User: I have a nanobody and its target, an anti-sigma factor antagonist from Actinoplanes aureus. How does the starting design sit?

Target: MPAGIGATAIATVTEDRSDVAVLHLRGELDADTAPQLQATLSQLLERPVPRIVVDLTALKFCDSVGLSALITSRQVILARGGWLRLAGANPFLAALLDTVGLSTYFPTFPSVAAALDA

Starting design: QVQLQESGGGLVQPGGSLRLSCAASGTISKIYVMGWYRQAPGKERELVASILRSGVTMYAESVEGRFTISRDNVKNTLYLQMNSLKPEDTAMYYCRDKDSRSWGQGTQVTVSS

This is the structural model for those sequences.
């Protein structure tokens, strides 16, 4: 168990119209929290054609180690005809995504509503 | 291994100000992400503010508008300017080099009568 140091990302899922999952991230996404995200994504990937909006509104930090679960999942999702979209990244997170070379890899949107309507 | 040493904590009245400093053993201009965290008794450590090498900052909602994170590459020091302090800000404050995930030892801030 961690000794209570740092924030832990809490990934929660809500449904939109029963065919899109909104994956809400919060806290920090890094090597310490990526397994929790991977477990949540594995459950979502049980769907035949996953459609996921990743809500970044409450996420405070991410690095490439923490983002690897999203990258791997997106490859599977696309192969099944689904999609994975990012929503709500602030300028700080946008700068982090650029730094890790992922600024154009994910379709990104200014809000969850925009990502759902795309 | 980066060594970090916080200072500047103390006892302050509500509405007061403090400036925390974090001296690093390595050159901080090469550290991409640094941050301040705090831990109140009985609570988990939480992120207070982060700063990128470029100067882009982020703050926890509870401190936005009152706290300012900055870095001084000449003095090799990370700062947290804390204004309009509230009793809820009472905590042990830690700096962190997020690249290496190193922590400092902490400095106590107490906002009370």
């Amino acid at each position: 168990m961690p000794a209570g140091i740092g924030a832990t990302a809490i990934a929660t899922v809500t449904e939109d119209r029963s065919d899109v999952a909104v994956l809400h991230l919060r806290g920090e996404l890094d090597a310490d929290t990526a397994p929790q995200l991977q477990a949540t994504l594995s459950q979502l990937l049980e769907r035949p054609v996953p459609r996921i909006v990743v809500d970044l509104t409450a996420l405070k930090f991410c690095d490439s180690v923490g983002l690897s679960a999203l990258i791997t999942s997106r490859q599977v999702i696309l192969a099944r005809g689904g999609w994975l979209r990012l929503a709500g990244a602030n300028p700080f997170l946008a700068a982090l995504l650029d730094t890790v070379g992922l600024s154009t890899y994910f379709p990104t949107f200014p809000s969850v509503a925009a990502a759902l309507d795309a | 291994q980066v060594q970090l040493q916080e200072s500047g904590g103390g006892l302050v009245q509500p509405g007061g100000s403090l400036r925390l400093s974090c001296a690093a053993s390595g050159t901080i201009s090469k550290i991409y992400v640094m941050g301040w965290y705090r831990q109140a008794p009985g609570k988990e450590r939480e992120l207070v503010a982060s700063i990128l090498r470029s100067g882009v900052t982020m703050y926890a909602e509870s401190v936005e508008g009152r706290f300012t994170i900055s870095r001084d590459n000449v003095k090799n020091t990370l700062y947290l300017q804390m204004n309009s302090l509230k009793p809820e800000d009472t905590a042990m404050y830690y700096c962190r080099d997020k690249d290496s995930r190193s922590w400092g030892q902490g400095t106590q801030v107490t906002v009370s009568s």

Expert: Every structure and effect described here comes from prediction, not measurement. Numbering runs sequentially along each chain, without an antibody numbering scheme.

The binder's CDR2 residues Ser50, Leu52, Val56 and Met58 surround the target's helical Phe92, while CDR1's Tyr32 meets target Leu96 and Thr99. Along the target's loops, binder Val33 and Lys98 rest against Phe61, and binder Leu47 and Met58 against Lys60. Target Glu28 pairs with binder Tyr37 and Lys98, and target Asp32 with binder Arg101.

User: Any binding penalty from L52M?

Expert: None; the prediction is a bonus. Leu52 touches target Phe92 and Leu96, and methionine keeps both while adding Ala95. Its longer, flexible chain probably fits this hydrophobic helix better. Binder Arg96 also gains a salt bridge to target Glu28. This variant becomes the working design.

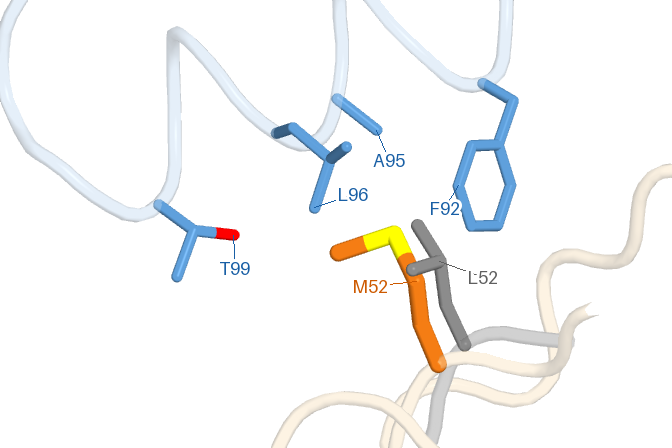
L52M beside target Phe92, Ala95, Leu96 and Thr99, with the old side chain gray, the new one orange and target residues blue. In every panel, a dashed line is a polar contact in that particular model; only those that persist from model to model count as bonds in the text.

User: Does the binder bind better with M58N?

Expert: No, predicted binding is about the same. Asparagine stays against target Phe92 and trades packing on Lys60 for a hydrogen bond to its backbone. Elsewhere, binder Glu44 gains a hydrogen bond to target Thr8, and binder Arg96 loses its salt bridge. These changes may cancel, and Met58 stays.

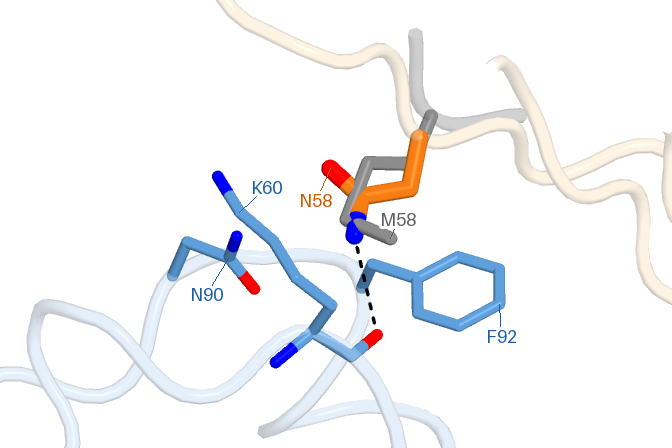
M58N with target Lys60, Asn90 and Phe92.

User: Assume R101E were introduced. Is binding predicted to drop?

Expert: Yes, steeply. Arg101 in CDR3 forms a salt bridge with target Asp32, whereas the variant has no reliable placement on the target. Glutamate would bring negative charge to an acidic loop, so repulsion is a likely cause.

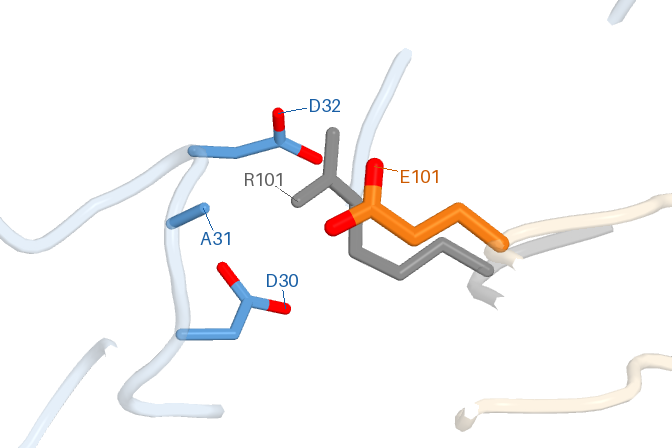
R101E laid onto the earlier design's pose, near target Asp30, Ala31 and Asp32.

User: Is the R101K variant worth synthesizing for tighter binding?

Expert: No, it is predicted to bind worse. Lysine keeps the charge but loses the bridge to target Asp32, only grazing Asp30 and Asp63. Arginine's longer reach and broad guanidinium group seem to matter.

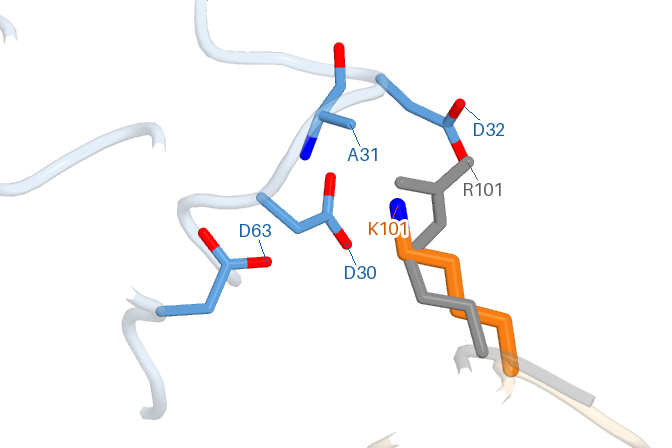
R101K with target Asp30, Ala31, Asp32 and Asp63.

User: True or false: the I51L variant binds less tightly than the working design.

Expert: False; modelled binding is roughly equal. Ile51 in CDR2 only brushes target Phe92, and leucine makes no lasting contact, so little changes at the interface. Ile51 is retained.

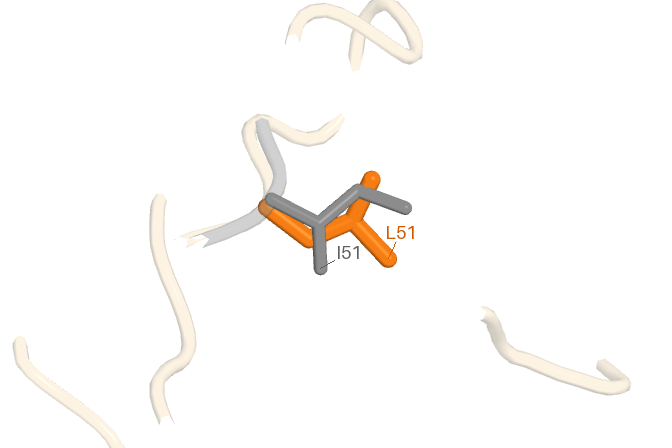
I51L, with no target residue close enough to draw.

User: Does K98T carry a penalty?

Expert: Yes, a large predicted one. Lys98 in CDR3 bridges to target Glu28 and lies against Phe61, but with threonine no dependable pose emerges. Short and neutral, it probably cannot fill either role.

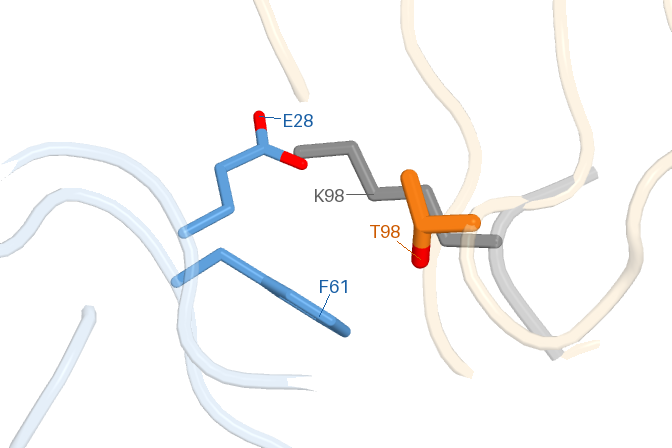
K98T laid onto the earlier design's pose, near target Glu28 and Phe61.

User: Is binding better with D99V?

Expert: Yes, it is computed to be better. Neither aspartate nor valine at this CDR3 position holds a contact with the target, so the effect looks indirect. Binder Arg96 gains a salt bridge to target Asp30, and removing a negative charge may help CDR3 approach that acidic loop. The working design now carries L52M and D99V.

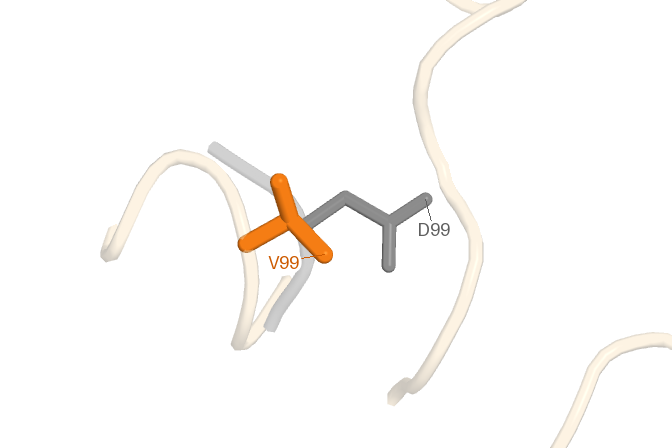
D99V, with no target residue near enough to show.

User: Suppose Y32E goes in. Is binding expected to drop?

Expert: Yes, it is expected to drop. Tyr32 lies against target Thr99 and hydrogen-bonds to it, while glutamate hardly reaches it. Losing the ring's surface and that bond plausibly explains the cost.

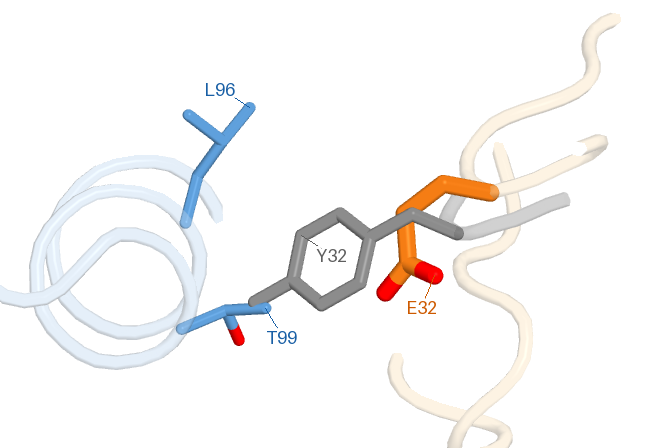
Y32E with target Leu96 and Thr99.

User: Would the S50L variant be worth making?

Expert: Likely yes, as predicted binding improves. Ser50 touches only target Phe92, whereas leucine contacts both Phe61 and Phe92, probably filling hydrophobic space between the rings. Target Asp30 also switches its salt bridge from binder Arg96 to Lys98. S50L joins the working design.

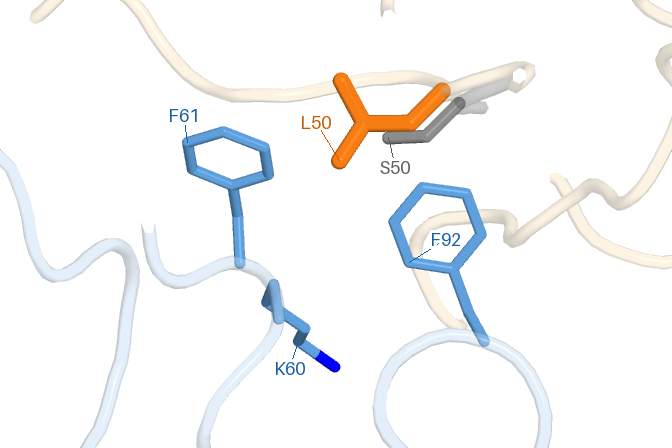
S50L with target Lys60, Phe61 and Phe92.

User: True or false: K98Y weakens binding.

Expert: True, and severely in the prediction. Lys98 now bridges to both target Glu28 and Asp30 while resting on Phe61. The tyrosine variant finds no convincing pose. With threonine and tyrosine both faring badly, the site appears to need a positive charge on a long chain.

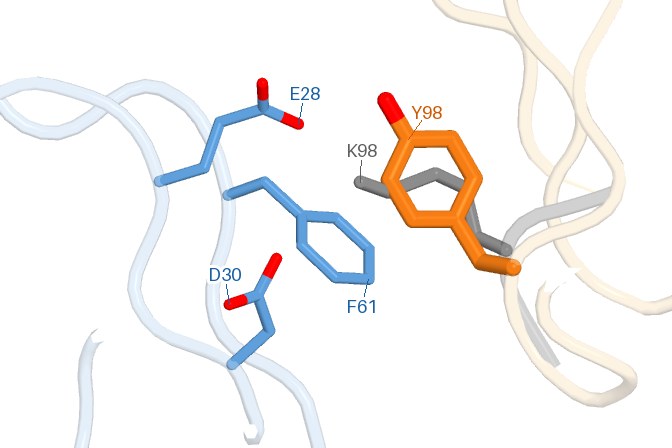
K98Y laid onto the earlier design's pose, near target Glu28, Asp30 and Phe61.

User: Any penalty from M58D?

Expert: None is predicted, and no bonus either. Aspartate keeps the contact with target Phe92 and replaces packing on Lys60 with a salt bridge. That bridge may only repay the cost of stripping water from the charges. The working design is unchanged.

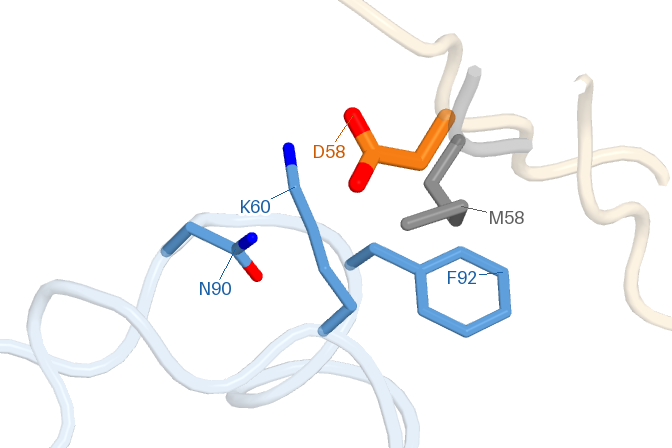
M58D with target Lys60, Asn90 and Phe92.

User: Does R101L improve binding?

Expert: No, modelled binding is worse. Arg101 here touches target Ala31 and bridges to Asp32, while leucine just skims Asp30 and Ala31. New contacts from binder Glu44 to target Gly4, and binder Arg96 to target Asp30, do not compensate. As with lysine, losing the Asp32 bridge seems costly.

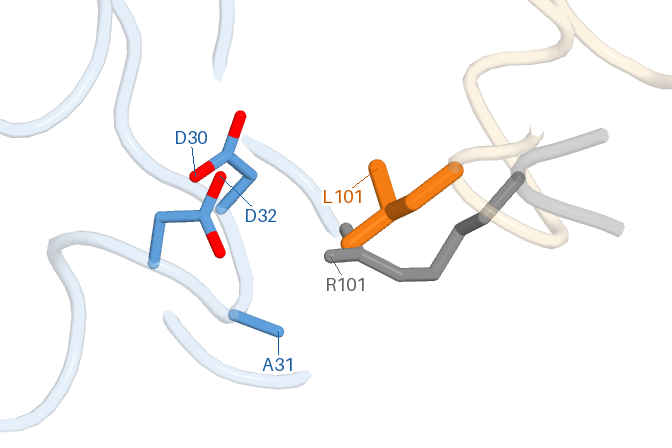
R101L with target Asp30, Ala31 and Asp32.

User: Assume I51Y were introduced. Does predicted binding fall?

Expert: Yes, a long way. Both isoleucine and tyrosine make only glancing contact with target Phe92, so the contacts don't explain it. Since leucine is tolerated, the larger ring may disturb the binder's own packing beneath CDR2.

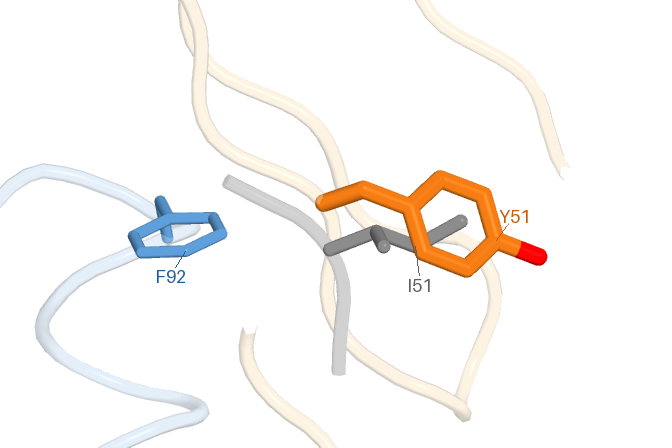
I51Y with target Phe92.

User: Is M58N worth synthesizing on the current working design?

Expert: Likely yes; this time predicted binding rises. Asparagine again gives up methionine's packing on target Lys60, bonds to its backbone and keeps Phe92, but now it also hydrogen-bonds to Asn90. Binder Tyr59 adds a backbone hydrogen bond to target Lys60, though binder Val56 loses touch with target Ala95.

Leu50 and Val99 are present now, and either or both may position the binder for these bonds. A substitution's value can depend on its background. M58N is carried forward.

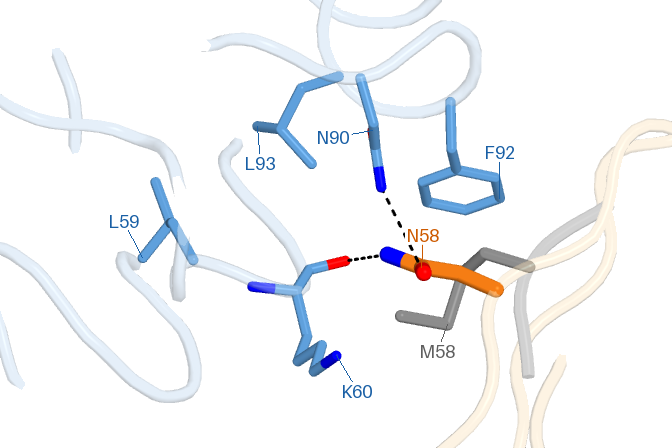
M58N with target Leu59, Lys60, Asn90, Phe92 and Leu93.

User: True or false: the M52F variant binds less tightly than the working design.

Expert: True, far less tightly by prediction. Met52 covers target Phe92, Ala95 and Leu96. Phenylalanine keeps Phe92 and reaches Phe61, but leaves the other two. Binder Leu50 loses target Phe92, and binder Asn58 loses target Asn90. The rigid ring probably shifts CDR2, at a cost that new bonds from binder Glu44 and Arg96 cannot offset.

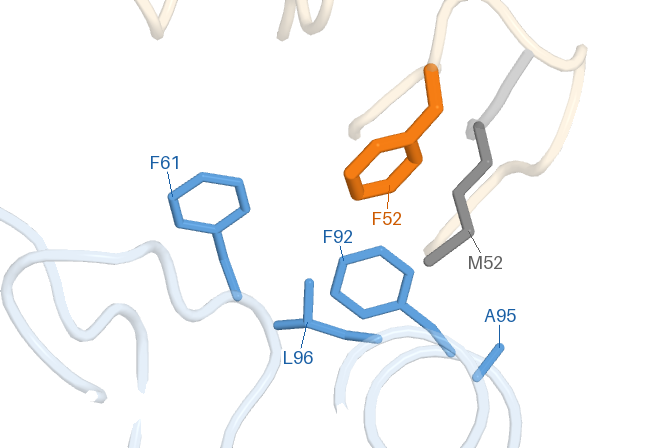
M52F with target Phe61, Phe92, Ala95 and Leu96.

User: Is there a binding penalty from M52V?

Expert: Yes, a penalty is predicted. Valine keeps only target Phe92, apparently too short for Ala95 and Leu96. Binder Asn58 again loses its bond to target Asn90, although binder Ile31 and Val56 gain contacts with target Thr99 and Pro91, respectively. Met52 stays.

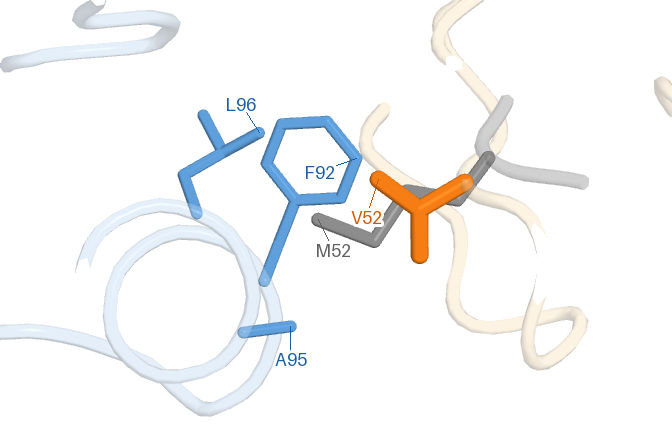
M52V with target Phe92, Ala95 and Leu96.

User: Which design comes out best, and what does this target want?

Expert: The best carries S50L, L52M, M58N and D99V. It has a confidently modelled interface and is predicted to bind far better than the starting design.

Final design: QVQLQESGGGLVQPGGSLRLSCAASGTISKIYVMGWYRQAPGKERELVALIMRSGVTNYAESVEGRFTISRDNVKNTLYLQMNSLKPEDTAMYYCRDKVSRSWGQGTQVTVSS

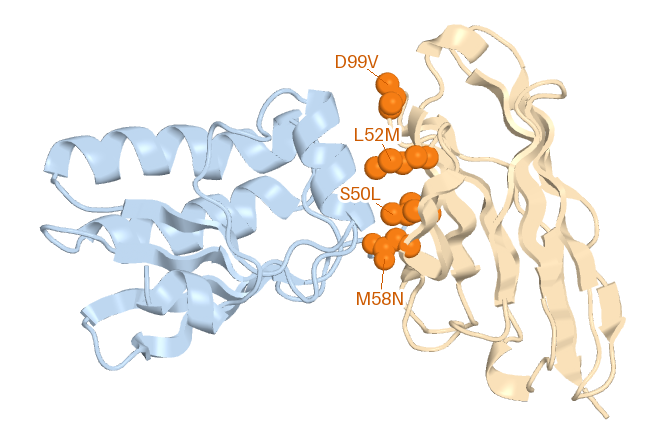
The whole final complex, with the target pale blue, the binder pale orange and side chains that differ from the start as orange spheres.

The predictions favor aliphatic side chains on the target's hydrophobic patch: binder Leu50 against Phe61 and Phe92, and flexible Met52 along Phe92, Ala95 and Leu96. At the patch's edge, binder Asn58 suits target Asn90 and the Lys60 backbone, at least with Leu50 and Val99 in place.

On the acidic loop, they favor long, positive side chains: binder Lys98 for target Glu28 and Asp30, and arginine specifically at binder position 101 for target Asp32. Nearby, binder position 99 does better with valine than aspartate.

They argue against replacing Lys98 or Arg101, putting glutamate in place of Tyr32, shortening Met52 to valine, or introducing aromatic rings at binder positions 51 and 52.